Researcher: A phenylalanine sits beside an arginine on a helix of Alba, the DNA/RNA-binding protein of Methanococcus maripaludis, and our nanobody faces that surface.

The target is: MDNIVYVGNKGVMNYVLAVITQFNSENAQEVIVKARGKAISRAVDVEEMVTKRFMPEVKIKEINLGTDHIQGEDGKSINVSTIEIILFK

The starting binder is: QWQLVESGGGLVQAGGSLRLSCTASGFTVSRYPMGWYRQTAGNEREWVAFIIGNGRTIYADSVKGRFTISRDNAKNTVYLQMNSLKPEDTAVYYCAARDLRKVGSIHWGQGTPVTVSS

Computed backbone of the complex, before any changes:
């Protein structure tokens, strides 16, 4: 799982640096940014900072949208939107 | 364990310069993203600059062109050269190391205060 960055609820720079390090220090050709629910907005922020500001040579190859079905606290199933953003250089 | 010790903070007039140092122990600074954050009272810490393993540097817009981050691998030390300082740069500056094997794992120094007077 060495080229996937899962975006959670931490500050955006945590995930930006993970992506940058994969491309520059690990010499990856692709990095996948994954998120679900409210973290999707942060995943898009991560991506834009990488592709528009810090590593303009990196481009978006593909964006995949989806739905996860998870168990809520009350035992009911809830649907959560998901995103995968595939970045490449 | 990993330790970071900052130095170089102080009082400086607007337009002046300071150089902050961060000496690391317990790990090699060239293996991990190293950088600086700063914090004003009542606000969250904001990132300022980073240098990553291959030497690439990145800067916050508010400091780009005025601050330079650098690394001396022989001394296991990271520097932040701060030129053309403004009162808005007044903050406590923290050295940070990111262990990206654990996303979100940040090792902090104790902080060094910088005051820029007008």
């Amino acid at each position: 799982m060495d080229n996937i960055v899962y975006v959670g609820n931490k500050g955006v720079m945590n995930y930006v640096l993970a992506v940058i390090t994969q491309f520059n220090s690990e010499n990856a050709q692709e990095v996948i940014v994954k998120a679900r629910g409210k973290a999707i907005s942060r995943a898009v922020d991560v991506e834009e900072m990488v592709t528009k500001r810090f590593m303009p040579e990196v481009k978006i190859k593909e964006i995949n949208l989806g739905t996860d079905h998870i168990q809520g606290e009350d035992g009911k199933s809830i649907n959560v939107s998901t995103i995968e953003i595939i970045l490449f250089k | 364990q990993w330790q970071l010790v900052e130095s170089g903070g102080g009082l400086v007039q607007a337009g002046g310069s300071l150089r902050l140092s961060c000496t690391a122990s317990g790990f090699t600074v060239s293996r991990y993203p190293m950088g600086w954050y700063r914090q004003t009272a009542g606000n969250e810490r904001e990132w300022v600059a980073f240098i990553i393993g291959n030497g690439r540097t990145i800067y916050a817009d508010s400091v780009k062109g005025r601050f330079t981050i650098s690394r001396d691998n022989a001394k296991n030390t990271v520097y932040l050269q701060m030129n053309s300082l403004k009162p808005e740069d007044t903050a406590v500056y923290y050295c940070a190391a990111r262990d990206l094997r654990k996303v979100g794992s940040i090792h902090w120094g104790q902080g060094t205060p910088v005051t820029v007077s007008s």

How are its variants judged?

Modeller: Structures and binding outcomes alike are computed predictions, not measurements. Numbering is sequential along each chain. Edits are made to the template, the best binder so far, and I mark target residues as Alba's.

Researcher: Take R56N, Y59D and R98D. In CDR2, R56 touches Alba's N24 and M55, hydrogen-bonds to its F54 backbone and pairs with its E57, while Y59's backbone bonds to Alba's R53. In CDR3, R98 contacts Alba's N14 and L17.

Modeller: The design is inferior by the score. Its placement is uncertain, so contacts cannot explain why.

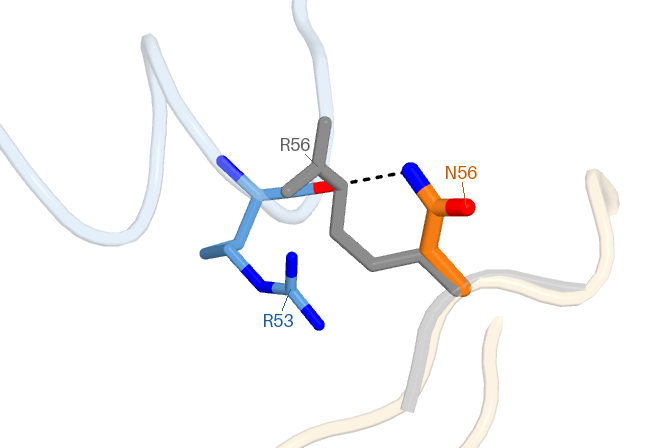
R56N near Alba's R53, with the old binder overlaid on the new pose, the old side chain gray, the new orange and target residues blue. Throughout, dashed lines are the polar contacts of just the one model drawn; the description keeps to bonds found in a majority of the models.

Researcher: What about G53L with L100F? CDR2's G53 grazes Alba's S25, and CDR3's L100 rests on Alba's A18 and T21.

Modeller: The modelled interface deteriorates, with no reliable pose. Either larger side chain might crowd the helix.

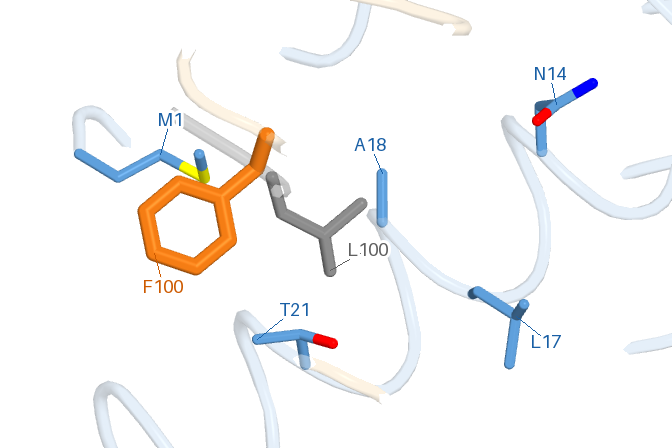
L100F with Alba's M1, N14, L17, A18 and T21.

Researcher: And G53R, R56F and L100P, changing those same contacts and R56's salt bridge?

Modeller: This is also inferior by the score. Without a dependable structure, I cannot separate the edits.

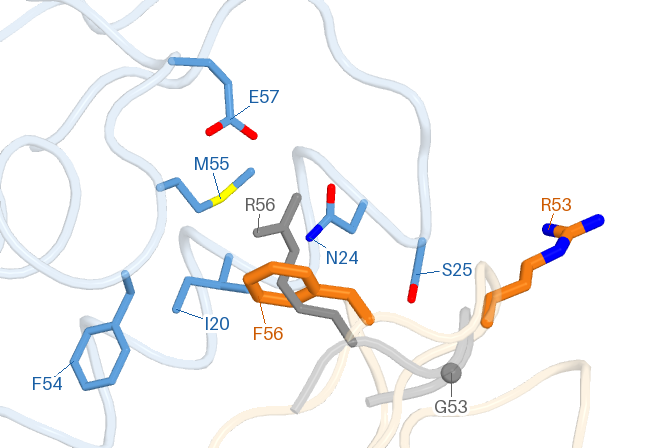
R56F and G53R with Alba's I20, N24, S25, F54, M55 and E57.

Researcher: CDR2's I58 leans on Alba's F54. What does I58Y do?

Modeller: The score is about level, and the template stays. Where the tyrosine sits is unclear.

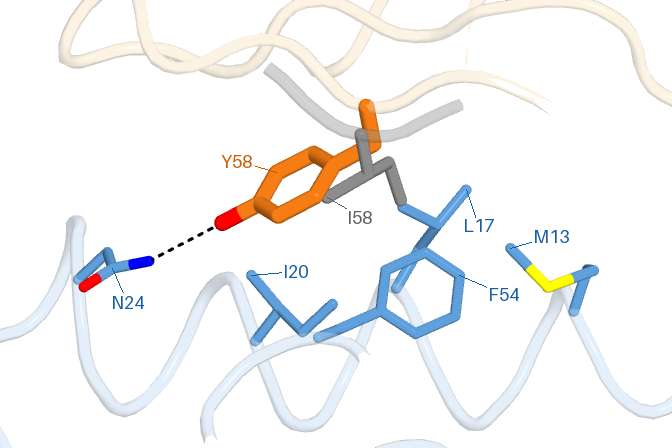
I58Y with Alba's M13, L17, I20, N24 and F54.

Researcher: What about R56F alone, replacing the arginine that bonds to Alba's F54 and E57?

Modeller: The modelled interface improves, and this becomes the template. F56 keeps Alba's N24 and M55 and adds its I20, which binder I58 now reaches too. Binder I52 gains Alba's L17, while binder N54 leaves Alba's N24. Covering this largely nonpolar patch probably outweighs the lost polar bonds.

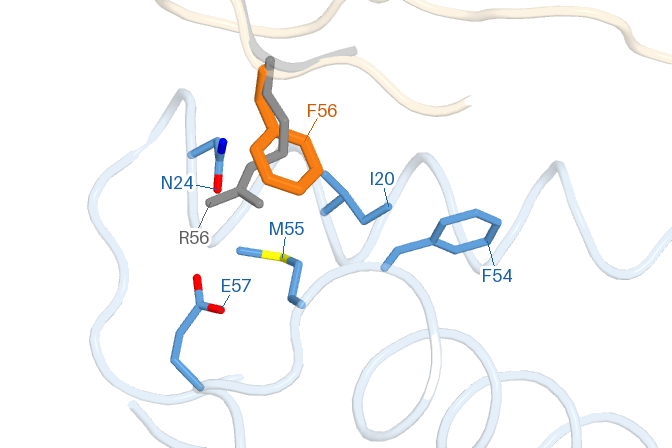
R56F with Alba's I20, N24, F54, M55 and E57.

Researcher: F56V changes that ring, and G104E changes a CDR3 glycine that brushes Alba's K10 and N14. How does the pair fare?

Modeller: It is far inferior by the score, with no trustworthy pose. Valine may be too short, or glutamate may not fit.

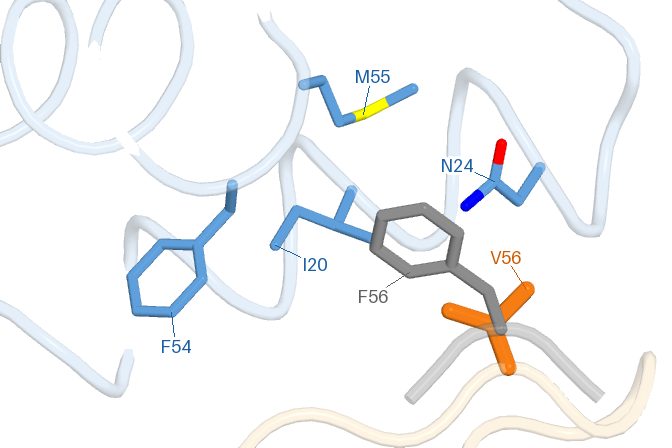
F56V with Alba's I20, N24, F54 and M55.

Researcher: CDR2's F50 lies against Alba's L17. And F50W?

Modeller: The modelled interface probably deteriorates. Tryptophan keeps that contact, but I58 loses Alba's I20 and R98 stops packing against Alba's N14. The larger ring may displace its neighbours.

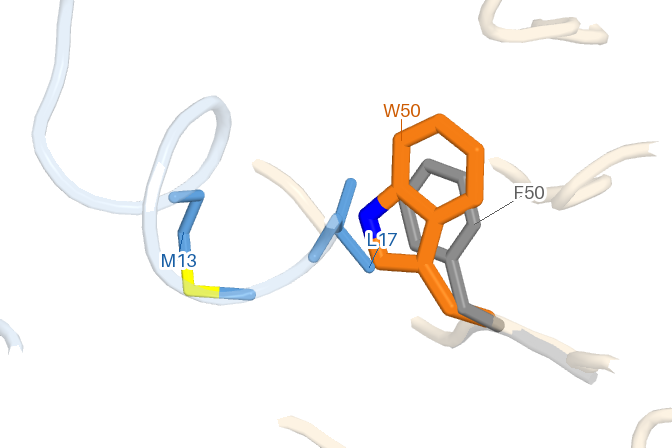
F50W with Alba's M13 and L17.

Researcher: Consider F56Y with Y59W. F56 covers Alba's I20, N24 and M55, and Y59 bonds to Alba's R53.

Modeller: By the score, the pair is inferior. Those contacts persist, and Y56 adds a hydrogen bond to Alba's F54 backbone, while R98 loses one to Alba's N14 backbone. That exchange does not clearly explain the result.

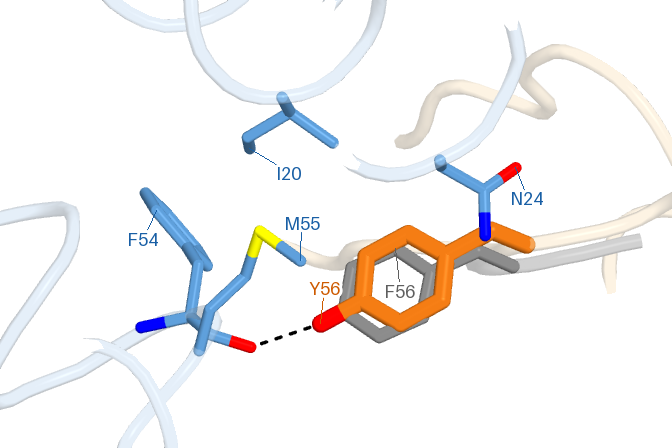
F56Y with Alba's I20, N24, F54 and M55.

Researcher: In CDR3, V103 touches Alba's Y15, and I106 just reaches Alba's N14. What about V103I with I106S?

Modeller: The design is superior by the score, and both edits enter the template. I103 spans Alba's N14 and Y15, S106 makes no lasting contact, and R98 loses some contact with Alba's N14. Isoleucine's extra carbon may help, though the pair does not isolate it.

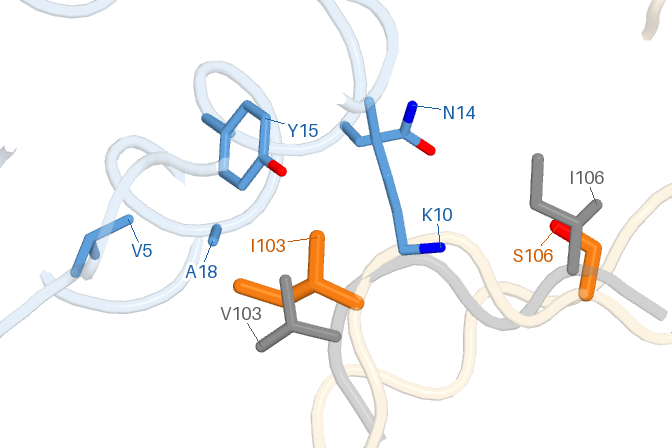
V103I and I106S with Alba's V5, K10, N14, Y15 and A18.

Researcher: And R98N with I103V? R98 bonds to Alba's N14 and touches its L17, while I103 has the contacts just described.

Modeller: The score is essentially unchanged, so the template stands. N98 bonds to both the side chain and backbone of Alba's N14, and V103 touches Alba's Y15 and A18. F56 loses Alba's M55 and I58 loses Alba's I20, so gains and losses may cancel.

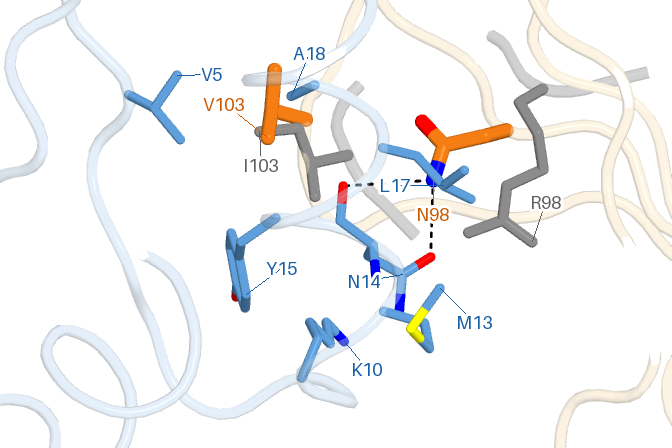
I103V and R98N with Alba's K10, N14, Y15, L17 and A18.

Researcher: Take P33N, I52M and Y59W. CDR1's P33 skims Alba's T21, CDR2's I52 now rests on Alba's I20 and T21, and Y59 bonds to Alba's R53.

Modeller: The modelled interface deteriorates sharply. No reliable arrangement emerges, leaving the cause unresolved.

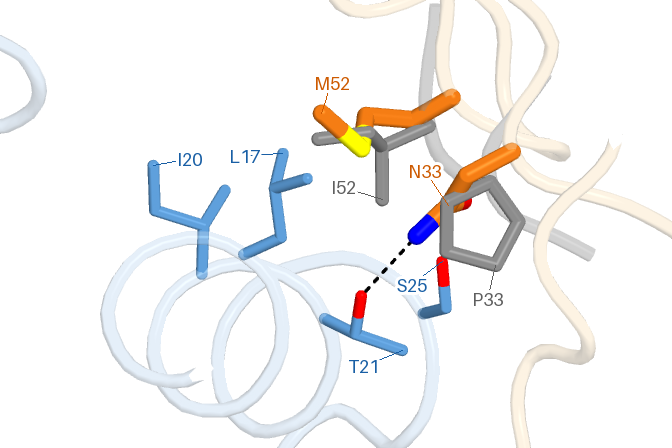
I52M and P33N with Alba's L17, I20, T21 and S25.

Researcher: What does I103V do alone, where isoleucine meets Alba's N14 and Y15?

Modeller: It is inferior by the score. Valine touches Alba's K10 instead, and binder I52, F56 and R98 lose packing against Alba's T21, N24 and L17, respectively. Isoleucine seems to seat this template better, which suggests that R98N offsets its loss in the earlier pair.

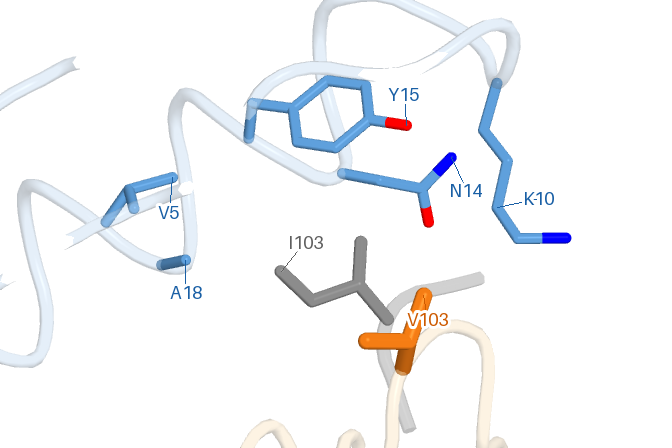
I103V with Alba's V5, K10, N14, Y15 and A18.

Researcher: Suppose I103V comes with I52F and G53S. I52 touches Alba's I20 and T21, and G53's backbone now bonds to Alba's S25.

Modeller: The modelled interface improves, and all three enter the template. F52 extends to Alba's N24, S53 adds a side-chain hydrogen bond to Alba's S25, and binder N54 bonds to Alba's N24. V103 touches Alba's N14 and Y15, and its backbone bonds to Alba's K10. Binder L100 and R98 lose packing. A closer CDR2 fit plausibly compensates, though neither CDR2 edit is isolated.

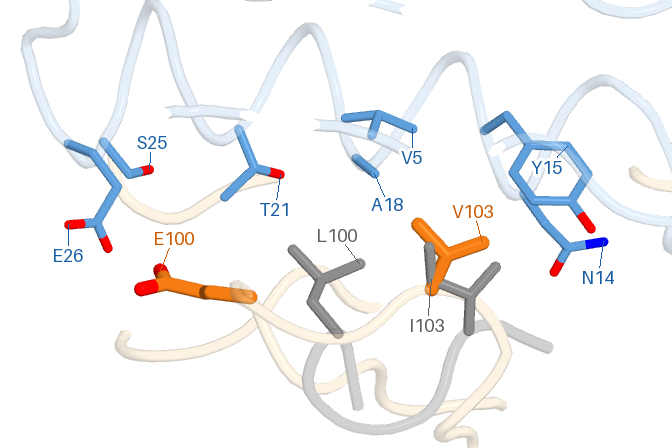
I103V and L100E with Alba's N14, Y15, A18, T21, S25 and E26.

Researcher: That takes us past a design that precedes it: I58W, L100E and I103V, on the template still carrying I52, G53 and I103. There I58 touches Alba's I20 and F54, L100 Alba's A18 and T21, and I103 Alba's N14 and Y15.

Modeller: Against that earlier template it is far inferior by the score, and its pose is uncertain. Tryptophan's bulk or glutamate's charge may compound the loss of isoleucine. The template going forward is the one with I52F, G53S and I103V.

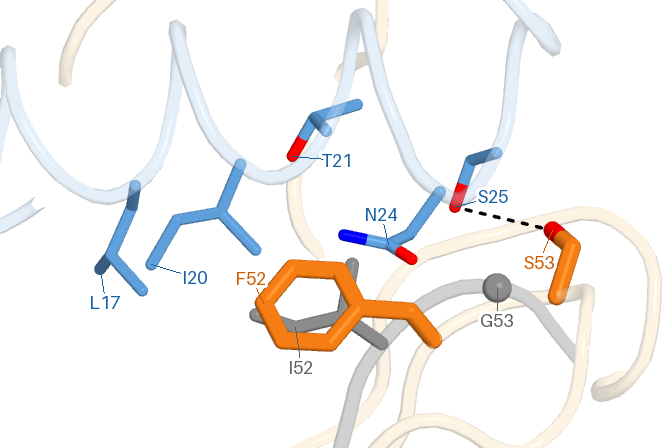
I52F and G53S with Alba's L17, I20, T21, N24 and S25.

Researcher: P33 now sits against Alba's T21. What about P33Q?

Modeller: The modelled interface deteriorates greatly. Glutamine adds a hydrogen bond to that threonine, but F52 loses Alba's N24, and S53 loses its backbone bond and packing with Alba's S25. The longer side chain may push CDR2 out of place.

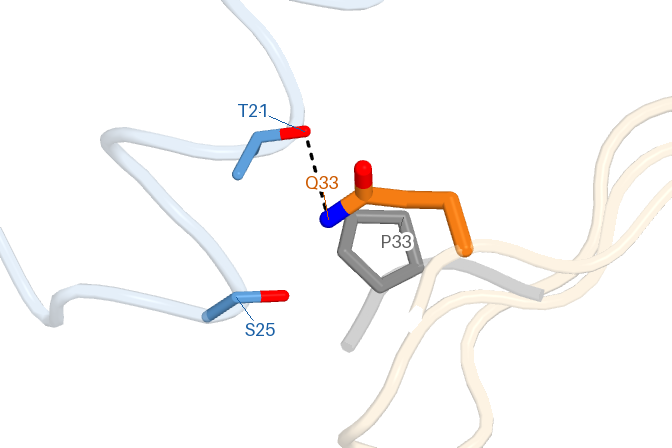
P33Q with Alba's T21 and S25.

Researcher: And S53P, R98D and L100N? S53 bonds to Alba's S25, R98 bonds to Alba's N14, and L100 only grazes Alba's T21, S25 and E26.

Modeller: The design is far inferior by the score. P53 touches Alba's S25 without hydrogen bonds and D98 has no stable contact, although N100 meets Alba's T21 and bonds to its E26. The lost bonds probably matter, since proline cannot donate one.

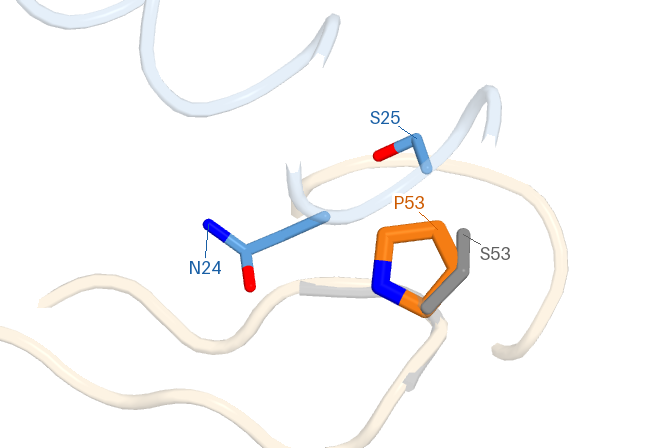
S53P with Alba's N24 and S25.

Researcher: Which design ranks highest overall?

Modeller: The one carrying I52F, G53S, R56F and I106S, far superior to the start by the score: QWQLVESGGGLVQAGGSLRLSCTASGFTVSRYPMGWYRQTAGNEREWVAFIFSNGFTIYADSVKGRFTISRDNAKNTVYLQMNSLKPEDTAVYYCAARDLRKVGSSHWGQGTPVTVSS

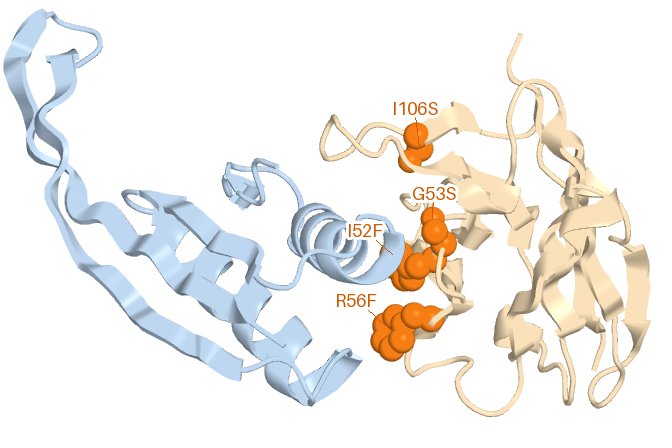
The final complex, with Alba pale blue, the binder pale orange and side chains differing from the start as orange spheres.

Researcher: What does this target want from a binder?

Modeller: The predictions favor nonpolar cover over Alba's M13, L17, I20, F54 and M55, supplied by the binder's framework W47 and its F50, F52, F56 and I58. Phenylalanine at 56 has the clearest individual support. Polar contacts surround that core: binder S53 with Alba's S25, N54 with Alba's N24, D61 with Alba's R53, and R98 with Alba's N14.

On the binder, they also favor compact proline at 33 and a branched nonpolar residue at 103, isoleucine or valine depending on the other edits. They disfavor glutamine at 33 and probably tryptophan at 50. Designs adding acidic residues or prolines also rank lower, though always with several edits at once. An extra hydrogen bond is no predicted gain if it unseats the neighbouring contacts.